The target is the damage-inducible protein DinB from an unclassified Pedobacter.

Target sequence: MTEKEITDYTKVADQYIIAIFNQSTVAQPEAAQLFSHVLNAQHIWGKRMLGLRPLYGVWELHSQEDFNKISEENFKLIYLALSETTSDQVIYYHNSKGIRYENRVDEILLHLFNHSTYHRGQVVTLLKKAGFEPPVTDYIILKRDQLL

Starting minibinder: MTGDEFFARTALEDEEMTEEFLDLVDDNDTEALKKYFSKEQLAYLAEYYEGEDPEVAEKIRKVLQ

Co-folded model of the target and the binder:
């Protein structure tokens, strides 16, 4: 699976979740708080891969109305990073305490895919409890149905 | 389990969320802690940290006061 294919899947799967938030006229604060974290991690790692400083941290709260815009901005950053780096390129960054770390681009992309998938399941659990129909985001099903 | 408890447990399972939460506690950033977390979420986290790091638990409880 190429890094572009992983990125394409993550974007599409997240778009299905965003569509549920766009349907809602009733706030889903815990689900929105958790999905904001998904978006924040994508922003932070996209910025880091480009050697840029993140604009906000993992706890930033976004309104549901902004989720689509933020997701589009995040994936523009990530696709730009893919075009300007190689898979084995080492990215240096600092955590919130200023400690320096390093990871390869391919490790960061795997992290973002896993992180979005993990939290997407939790977001779906919260939305399902609120009465929303969960979307089908299984990678293999989307591939079979030619939605990727 | 309430939505606040579910969220707080989820945050404890995510090291990036935990690391930045503990930074806010260590910095005594009361304004950010109140902005980002509900009182119920902070109460759950204080109870969790009572067993893990009582100094952290005490700092969270001061935010709740």
């Amino acid at each position: 699976m190429t890094e572009k294919e992983i990125t394409d899947y993550t974007k599409v799967a997240d778009q299905y979740i965003i569509a549920i938030f766009n349907q809602s006229t009733v706030a889903q604060p815990e689900a929105a708080q958790l999905f904001s974290h998904v978006l924040n991690a994508q922003h932070i790692w996209g910025k880091r891969m480009l050697g840029l400083r993140p604009l906000y941290g993992v706890w930033e709260l976004h309104s549901q109305e902004d989720f689509n815009k933020i997701s589009e901005e995040n994936f523009k950053l990530i696709y730009l990073a893919l075009s300007e780096t190689t898979s084995d390129q080492v990215i240096y960054y600092h955590n919130s305490k200023g400690i320096r770390y390093e990871n390869r681009v391919d490790e960061i992309l795997l992290h973002l895919f896993n992180h979005s998938t993990y939290h997407r399941g939790q977001v779906v659990t919260l939305l399902k409890k609120a009465g929303f129909e969960p979307p089908v985001t299984d990678y293999i099903i989307l591939k079979r149905d030619q939605l990727l | 389990m309430t939505g606040d408890e579910f969220f707080a447990r989820t945050a404890l399972e995510d090291e990036e969320m935990t690391e930045e939460f503990l930074d806010l506690v260590d910095d005594n950033d009361t304004e950010a802690l109140k902005k980002y977390f509900s009182k119920e979420q902070l109460a759950y986290l204080a109870e969790y940290y009572e067993g893990e790091d009582p100094e952290v638990a005490e700092k969270i409880r001061k935010v709740l006061q």

All structures and binding effects described here come from computation rather than measurement.

Computationally, the binder carrying Gly3→Ile and Phe7→Arg in helix 1 binds less favorably than the starting sequence. Gly3 only grazes the target's Glu30, whereas Phe7 lies against its Gln33, Leu34 and Trp59. The variant has no reliable pose. A charge in that partly hydrophobic patch is the likelier culprit, though the two replacements are not separated, and neither is kept.

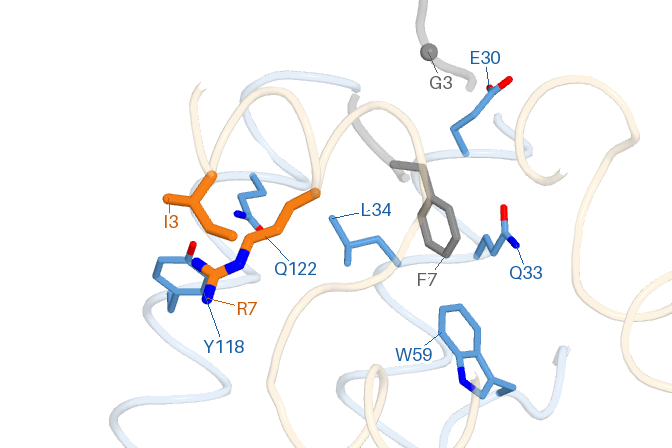
Phe7→Arg and Gly3→Ile overlaid on the earlier pose near target Gln33, Leu34 and Trp59, with old side chains gray, new ones orange and target residues blue. Each close-up shows one of several predicted models, with close polar atoms joined by dashes; the text goes by what most predictions agree on, which may be fewer bonds.

Pairing Thr10→Tyr with Glu20→Ser leaves predicted affinity as is. In helix 1, tyrosine meets the target's Leu34 and Gln122 just as threonine does. In helix 2, serine trades glutamate's packing against target Val58 and Ser96 for a hydrogen bond to Trp59, while binder Glu16 loses its bond to target His111. As with every tie, the parent sequence, the best design so far, stays unchanged.

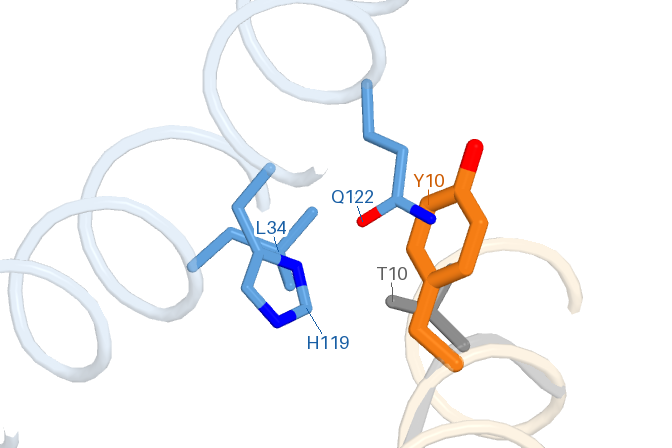
Thr10→Tyr beside target Leu34, His119 and Gln122.

For the Phe6→Glu and Asp23→Trp variant, modelled affinity holds steady. Glu6 keeps the ring's contact with target Leu126, gives up Gln122 and Thr125, and forms a salt bridge to Lys129. Trp23 lies along target Asn95, Ser96 and Lys97, without aspartate's hydrogen bond to Ser96 or salt bridge to Lys97. Among other shifts, binder Lys35 pairs with target Glu60, and binder Glu16 loses its hydrogen bonds to target Trp45 and His111. Gains and losses may simply cancel.

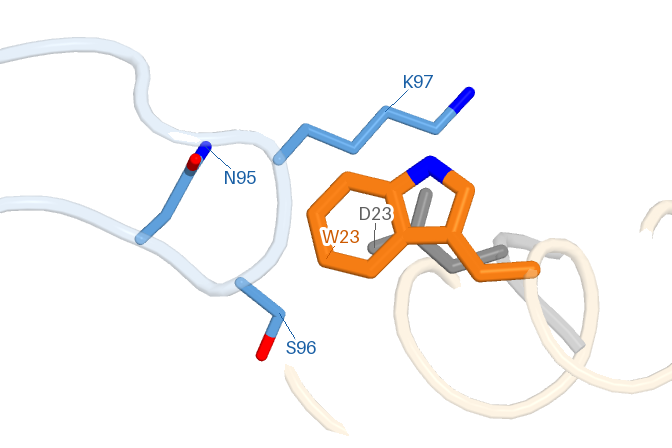
Asp23→Trp with target Asn95, Ser96 and Lys97.

With Phe7→Val and Glu20→Ile, the binder is computed to bind comparably to the parent sequence. The smaller Val7 touches the target's Glu30, Gln33 and Leu34 but no longer reaches Trp59, while Ile20 settles against target Val58 and Trp59. One replacement may be covering the tryptophan as the other leaves it.

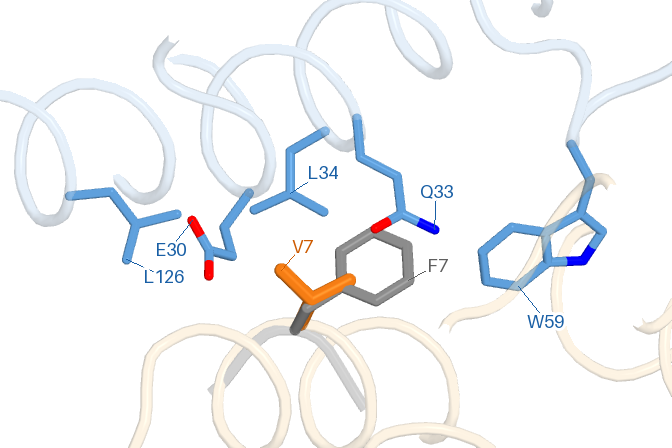
Phe7→Val among target Glu30, Gln33, Leu34 and Trp59.

Combining Glu19→Val and Glu20→Leu in helix 2 weakens predicted affinity, so both are dropped. In the parent sequence, Glu19 hydrogen-bonds to target Asn95, and Glu20 rests against target Val58 and Ser96. Valine's side chain cannot make that hydrogen bond, which may contribute, but the variant cannot be placed with confidence.

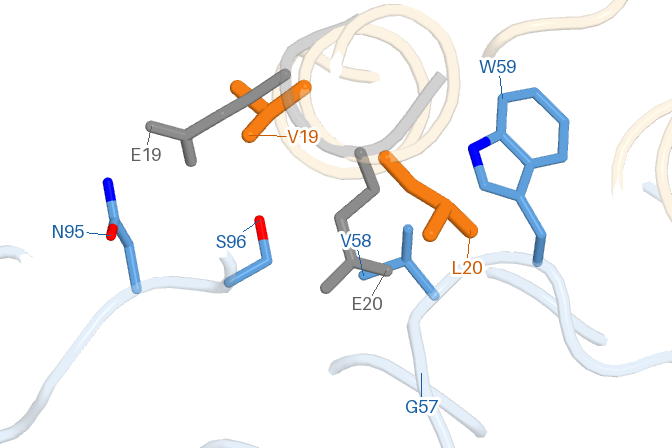
Glu19→Val and Glu20→Leu overlaid on the earlier pose near target Val58, Asn95 and Ser96.

For Glu20→Tyr with Phe21→Asn, computed affinity declines, and the parent sequence stands. Phe21 normally leans on the target's Trp59, and a small amide is probably a poor partner for that indole. With no dependable pose, I cannot separate this from the effect of a bulky tyrosine near target Val58.

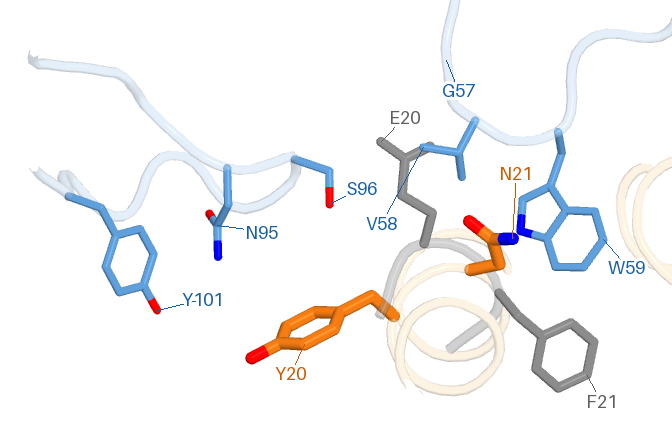
Glu20→Tyr and Phe21→Asn overlaid on the earlier pose near target Val58, Trp59 and Ser96.

The binder carrying Asp4→Ser and Tyr36→Phe is predicted to bind more favorably, and becomes the parent sequence. Asp4 in helix 1 holds a negative charge close to the target's Glu30, and serine turns that likely repulsion into a hydrogen bond. Binder Phe7 now touches Glu30 too. In helix 3, Phe36 retains tyrosine's backbone hydrogen bond to target Gln33 and its packing against Trp59 and Leu61, so the hydroxyl seems dispensable. The contacts change more around the serine, but this step does not isolate either replacement.

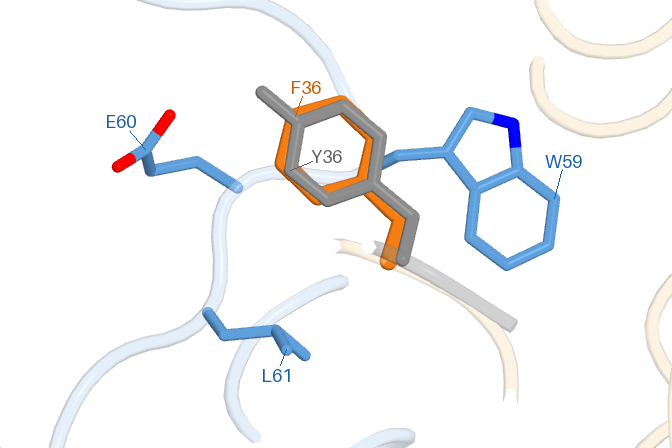
Tyr36→Phe beside target Trp59, Glu60 and Leu61.

Thr10→Val leaves expected affinity where it is and is not adopted. Valine has nearly the shape of threonine and meets the same target residues, Leu34 and Gln122, suggesting that the hydroxyl adds little.

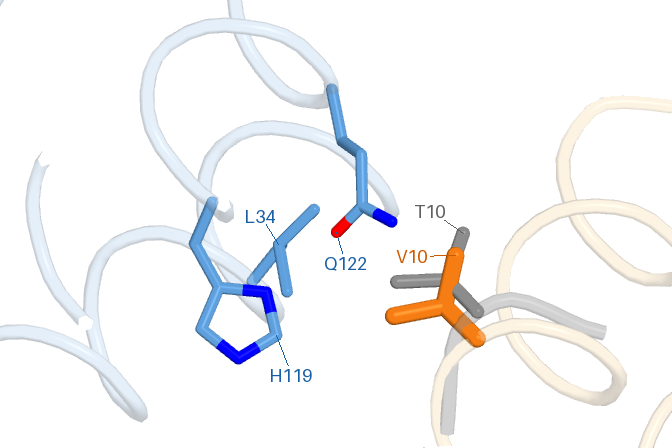
Thr10→Val with target Leu34, His119 and Gln122.

For the Glu20→Met variant, predicted affinity falls, so glutamate stays. In the current parent sequence, Glu20 both rests on target Val58 and hydrogen-bonds to its backbone. Methionine is a poor acceptor, and the variant finds no convincing pose. Losing that bond may matter, although serine and isoleucine are tolerated in the earlier pairs, on a parent sequence that does not show it.

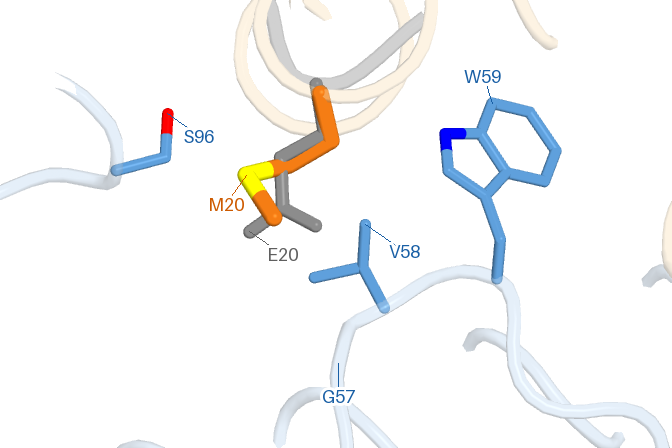
Glu20→Met near target Gly57, Val58, Trp59 and Ser96.

Computationally, the Phe37→Leu binder binds far more favorably, and the replacement is carried forward. This residue sits in the loop after helix 3, and either side chain contacts the target's Trp59. Binder Glu20 also gains contact with target Gly57. Leucine may fit the indole more comfortably and let its neighbors settle, but such modest contact changes do not explain so large a gain.

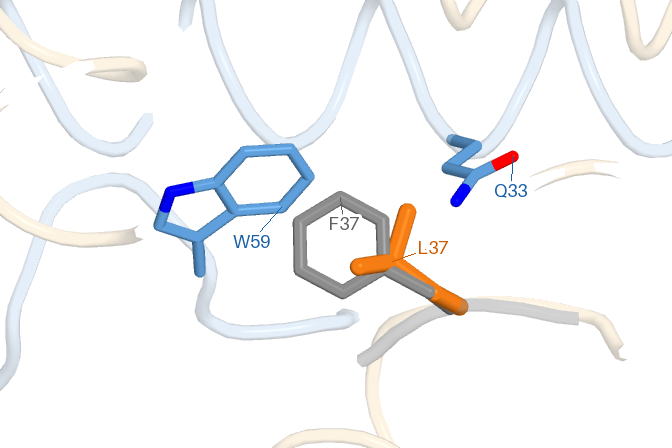
Phe37→Leu beside target Gln33 and Trp59.

Glu20→Phe greatly weakens modelled affinity and is discarded. The ring reaches target Val58 and Trp59, but gives up the Gly57 contact and the hydrogen bond to the Val58 backbone. Helix 1 suffers too: Ser4 loses a backbone hydrogen bond to target Glu30, Phe7 parts from that same residue, and Phe6 leaves target Thr125. I suspect that accommodating the ring shifts the whole binder.

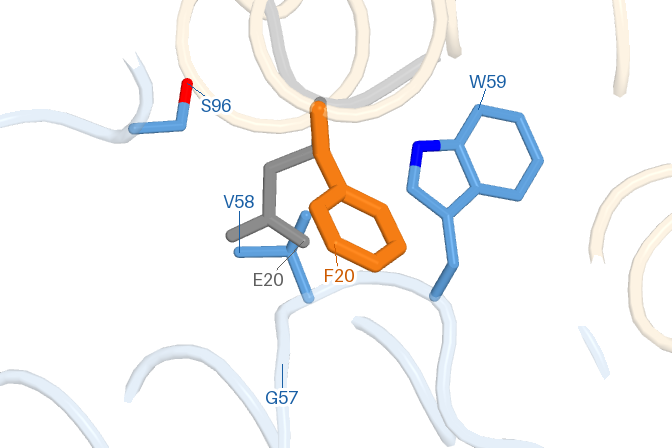
Glu20→Phe with target Gly57, Val58, Trp59 and Ser96.

For the Glu13→Asn variant, computed affinity declines, and the parent sequence is retained. From the end of helix 1, Glu13 hydrogen-bonds to the target's Tyr118. Asparagine, one methylene shorter, only brushes it, which suggests a problem of reach.

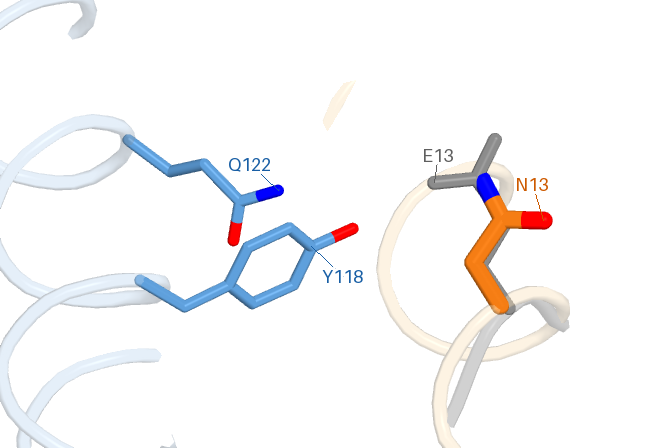
Glu13→Asn near target Tyr118 and Gln122.

The binder carrying Gln41→Asn is predicted to bind far less favorably and is set aside. Gln41 in helix 4 hydrogen-bonds to target Gln33, which the shorter amide scarcely reaches. Binder Ser4 also loses its hydrogen bonding to target Glu30. The functional group is unchanged, so length appears to be what counts.

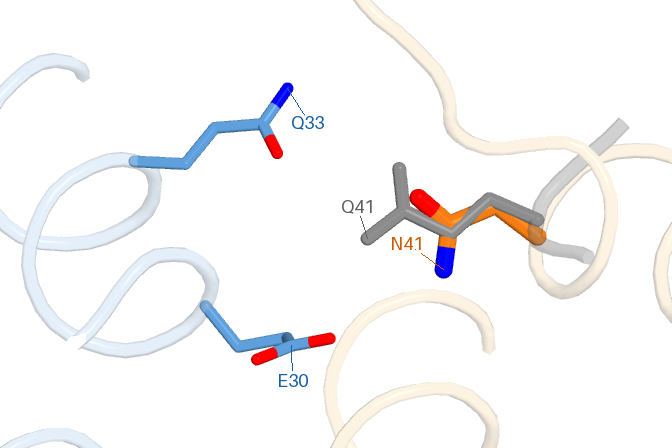
Gln41→Asn with target Glu30 and Gln33.

Together, Phe7→Met and Glu13→Gln improve predicted affinity, and both enter the parent sequence. The flexible Met7 keeps contact with the target's Glu30, Gln33 and Leu34 while letting go of Trp59. Gln13 has glutamate's length without its charge and preserves the hydrogen bond to target Tyr118, consistent with the argument about reach. No new contact accounts for the gain, and neither replacement can be credited alone.

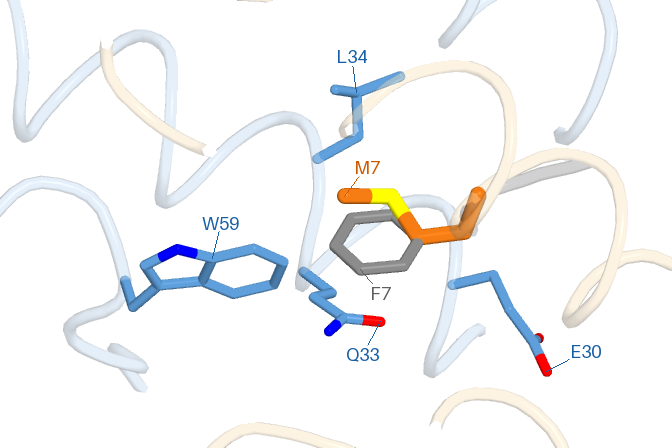
Phe7→Met among target Glu30, Gln33, Leu34 and Trp59.

For Glu20→Asp with Leu37→Gly, expected affinity drops sharply, and neither is kept. No trustworthy pose emerges. Aspartate may be too short to reach the backbone of target Val58, while glycine removes the side chain that meets target Trp59 and probably loosens the binder's loop. Either could be responsible.

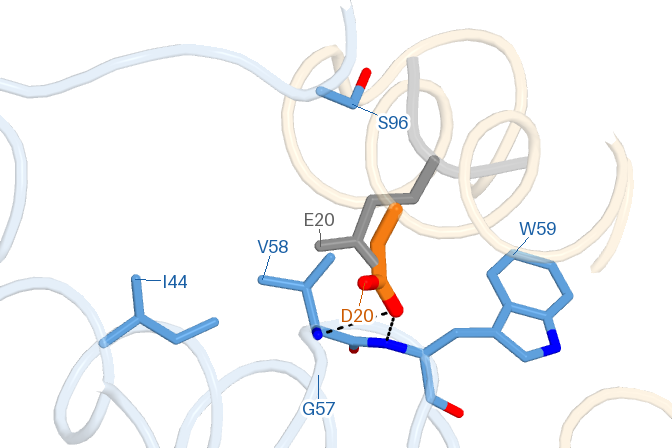
Glu20→Asp near target Gly57, Val58, Trp59 and Ser96.

With Thr10→Val on the updated parent sequence, the binder is computed to bind comparably. Contact with target Leu34 and Gln122 is again preserved, and threonine stays.

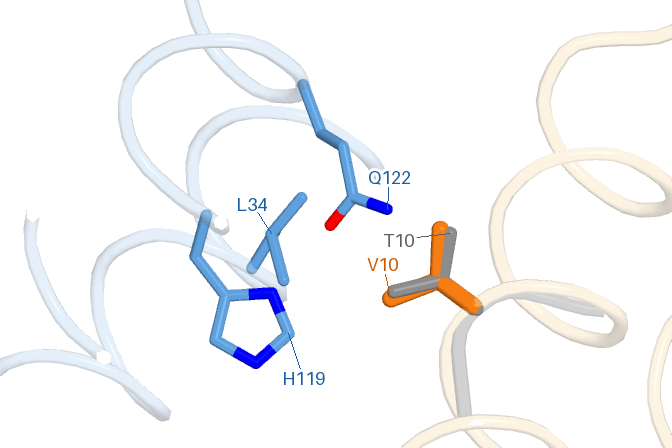
Thr10→Val beside target Leu34, His119 and Gln122.

Met1→Leu with Glu47→Asp leaves modelled affinity essentially unchanged, so neither is taken up. Met1 hardly meets target Lys129, whereas Leu1 makes a backbone hydrogen bond with it. Position 47 in helix 4 has no lasting target contact in either form. Meanwhile binder Asp26 loses its salt bridge to target Lys97, perhaps offsetting the new bond.

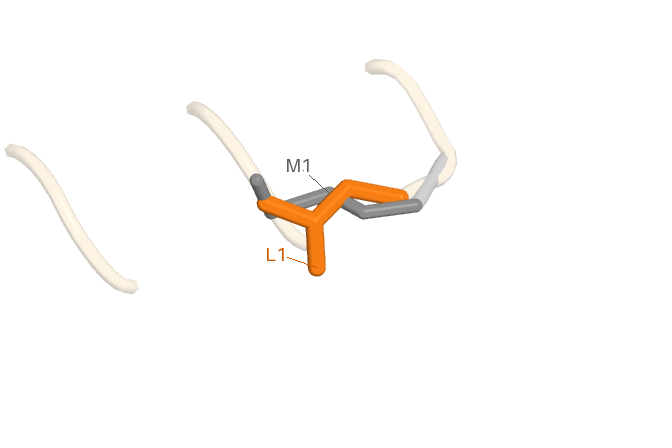
Met1→Leu, with no target residue close enough to draw.

For the Arg9→Gln and Thr10→Val variant, predicted affinity holds steady, and the parent sequence remains. Neither arginine nor glutamine at position 9 in helix 1 engages the target consistently, and valine reproduces threonine's packing against target Leu34 and Gln122.

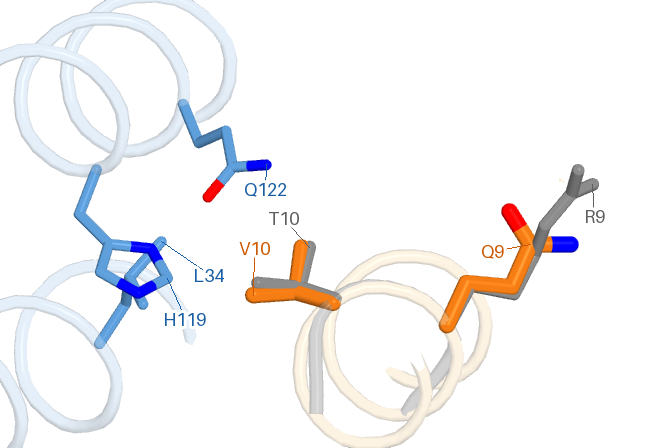
Arg9→Gln and Thr10→Val with target Leu34, His119 and Gln122.

Computationally, the binder carrying Asp14→Thr binds far less favorably than the parent sequence. From the loop between helices 1 and 2, Asp14 hydrogen-bonds to the target's His37, His115 and His119, and nestles against His37 and His119. A carboxylate can accept hydrogen bonds from several directions, which threonine's hydroxyl presumably cannot match. The variant has no reliable pose, and aspartate stays.

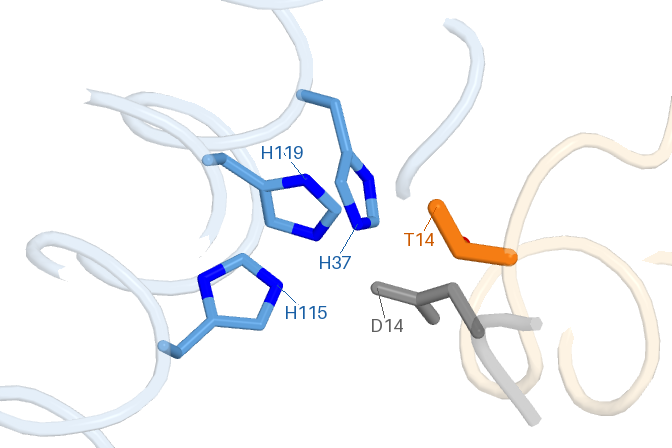
Asp14→Thr with target His37, His115 and His119.

The best design overall carries Asp4→Ser, Phe7→Met, Glu13→Gln, Tyr36→Phe and Phe37→Leu. Its interface is modelled with confidence, and it is predicted to bind far better than the start.

Final sequence: MTGSEFMARTALQDEEMTEEFLDLVDDNDTEALKKFLSKEQLAYLAEYYEGEDPEVAEKIRKVLQ

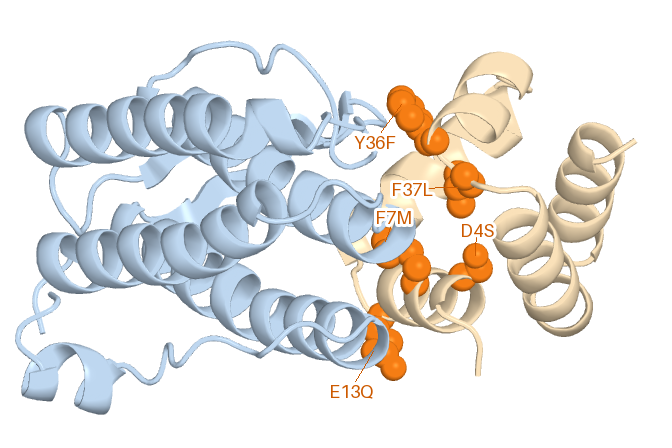
The final complex, with the target pale blue, the binder pale orange and side chains that differ from the start as orange spheres.

Against this target, the predictions favor hydrophobic side chains around its Trp59, supplied by binder Ala11, Met17, Phe21, Phe36 and Leu37, with leucine much preferred to phenylalanine at 37. Binder position 7 suits a nonpolar residue against target Leu34, and a small neutral hydrogen-bond donor at binder position 4 appears to suit target Glu30, though the evidence for both comes from paired replacements.

Among polar contacts, they favor aspartate at binder position 14 for the target's histidine cluster, glutamate at 20 for its Val58 backbone, and side chains of glutamine's length at 13 and 41 for its Tyr118 and Gln33. The best design also keeps Glu16 against target Trp45 and His111, and Asp23 and Asp26 against target Lys97, although none is tested alone. Binder position 10 tolerates valine without benefit. The predictions argue against threonine at 14, shortening 13 or 41, and methionine or phenylalanine at 20, and less certainly against arginine at 7, asparagine at 21 and glycine at 37.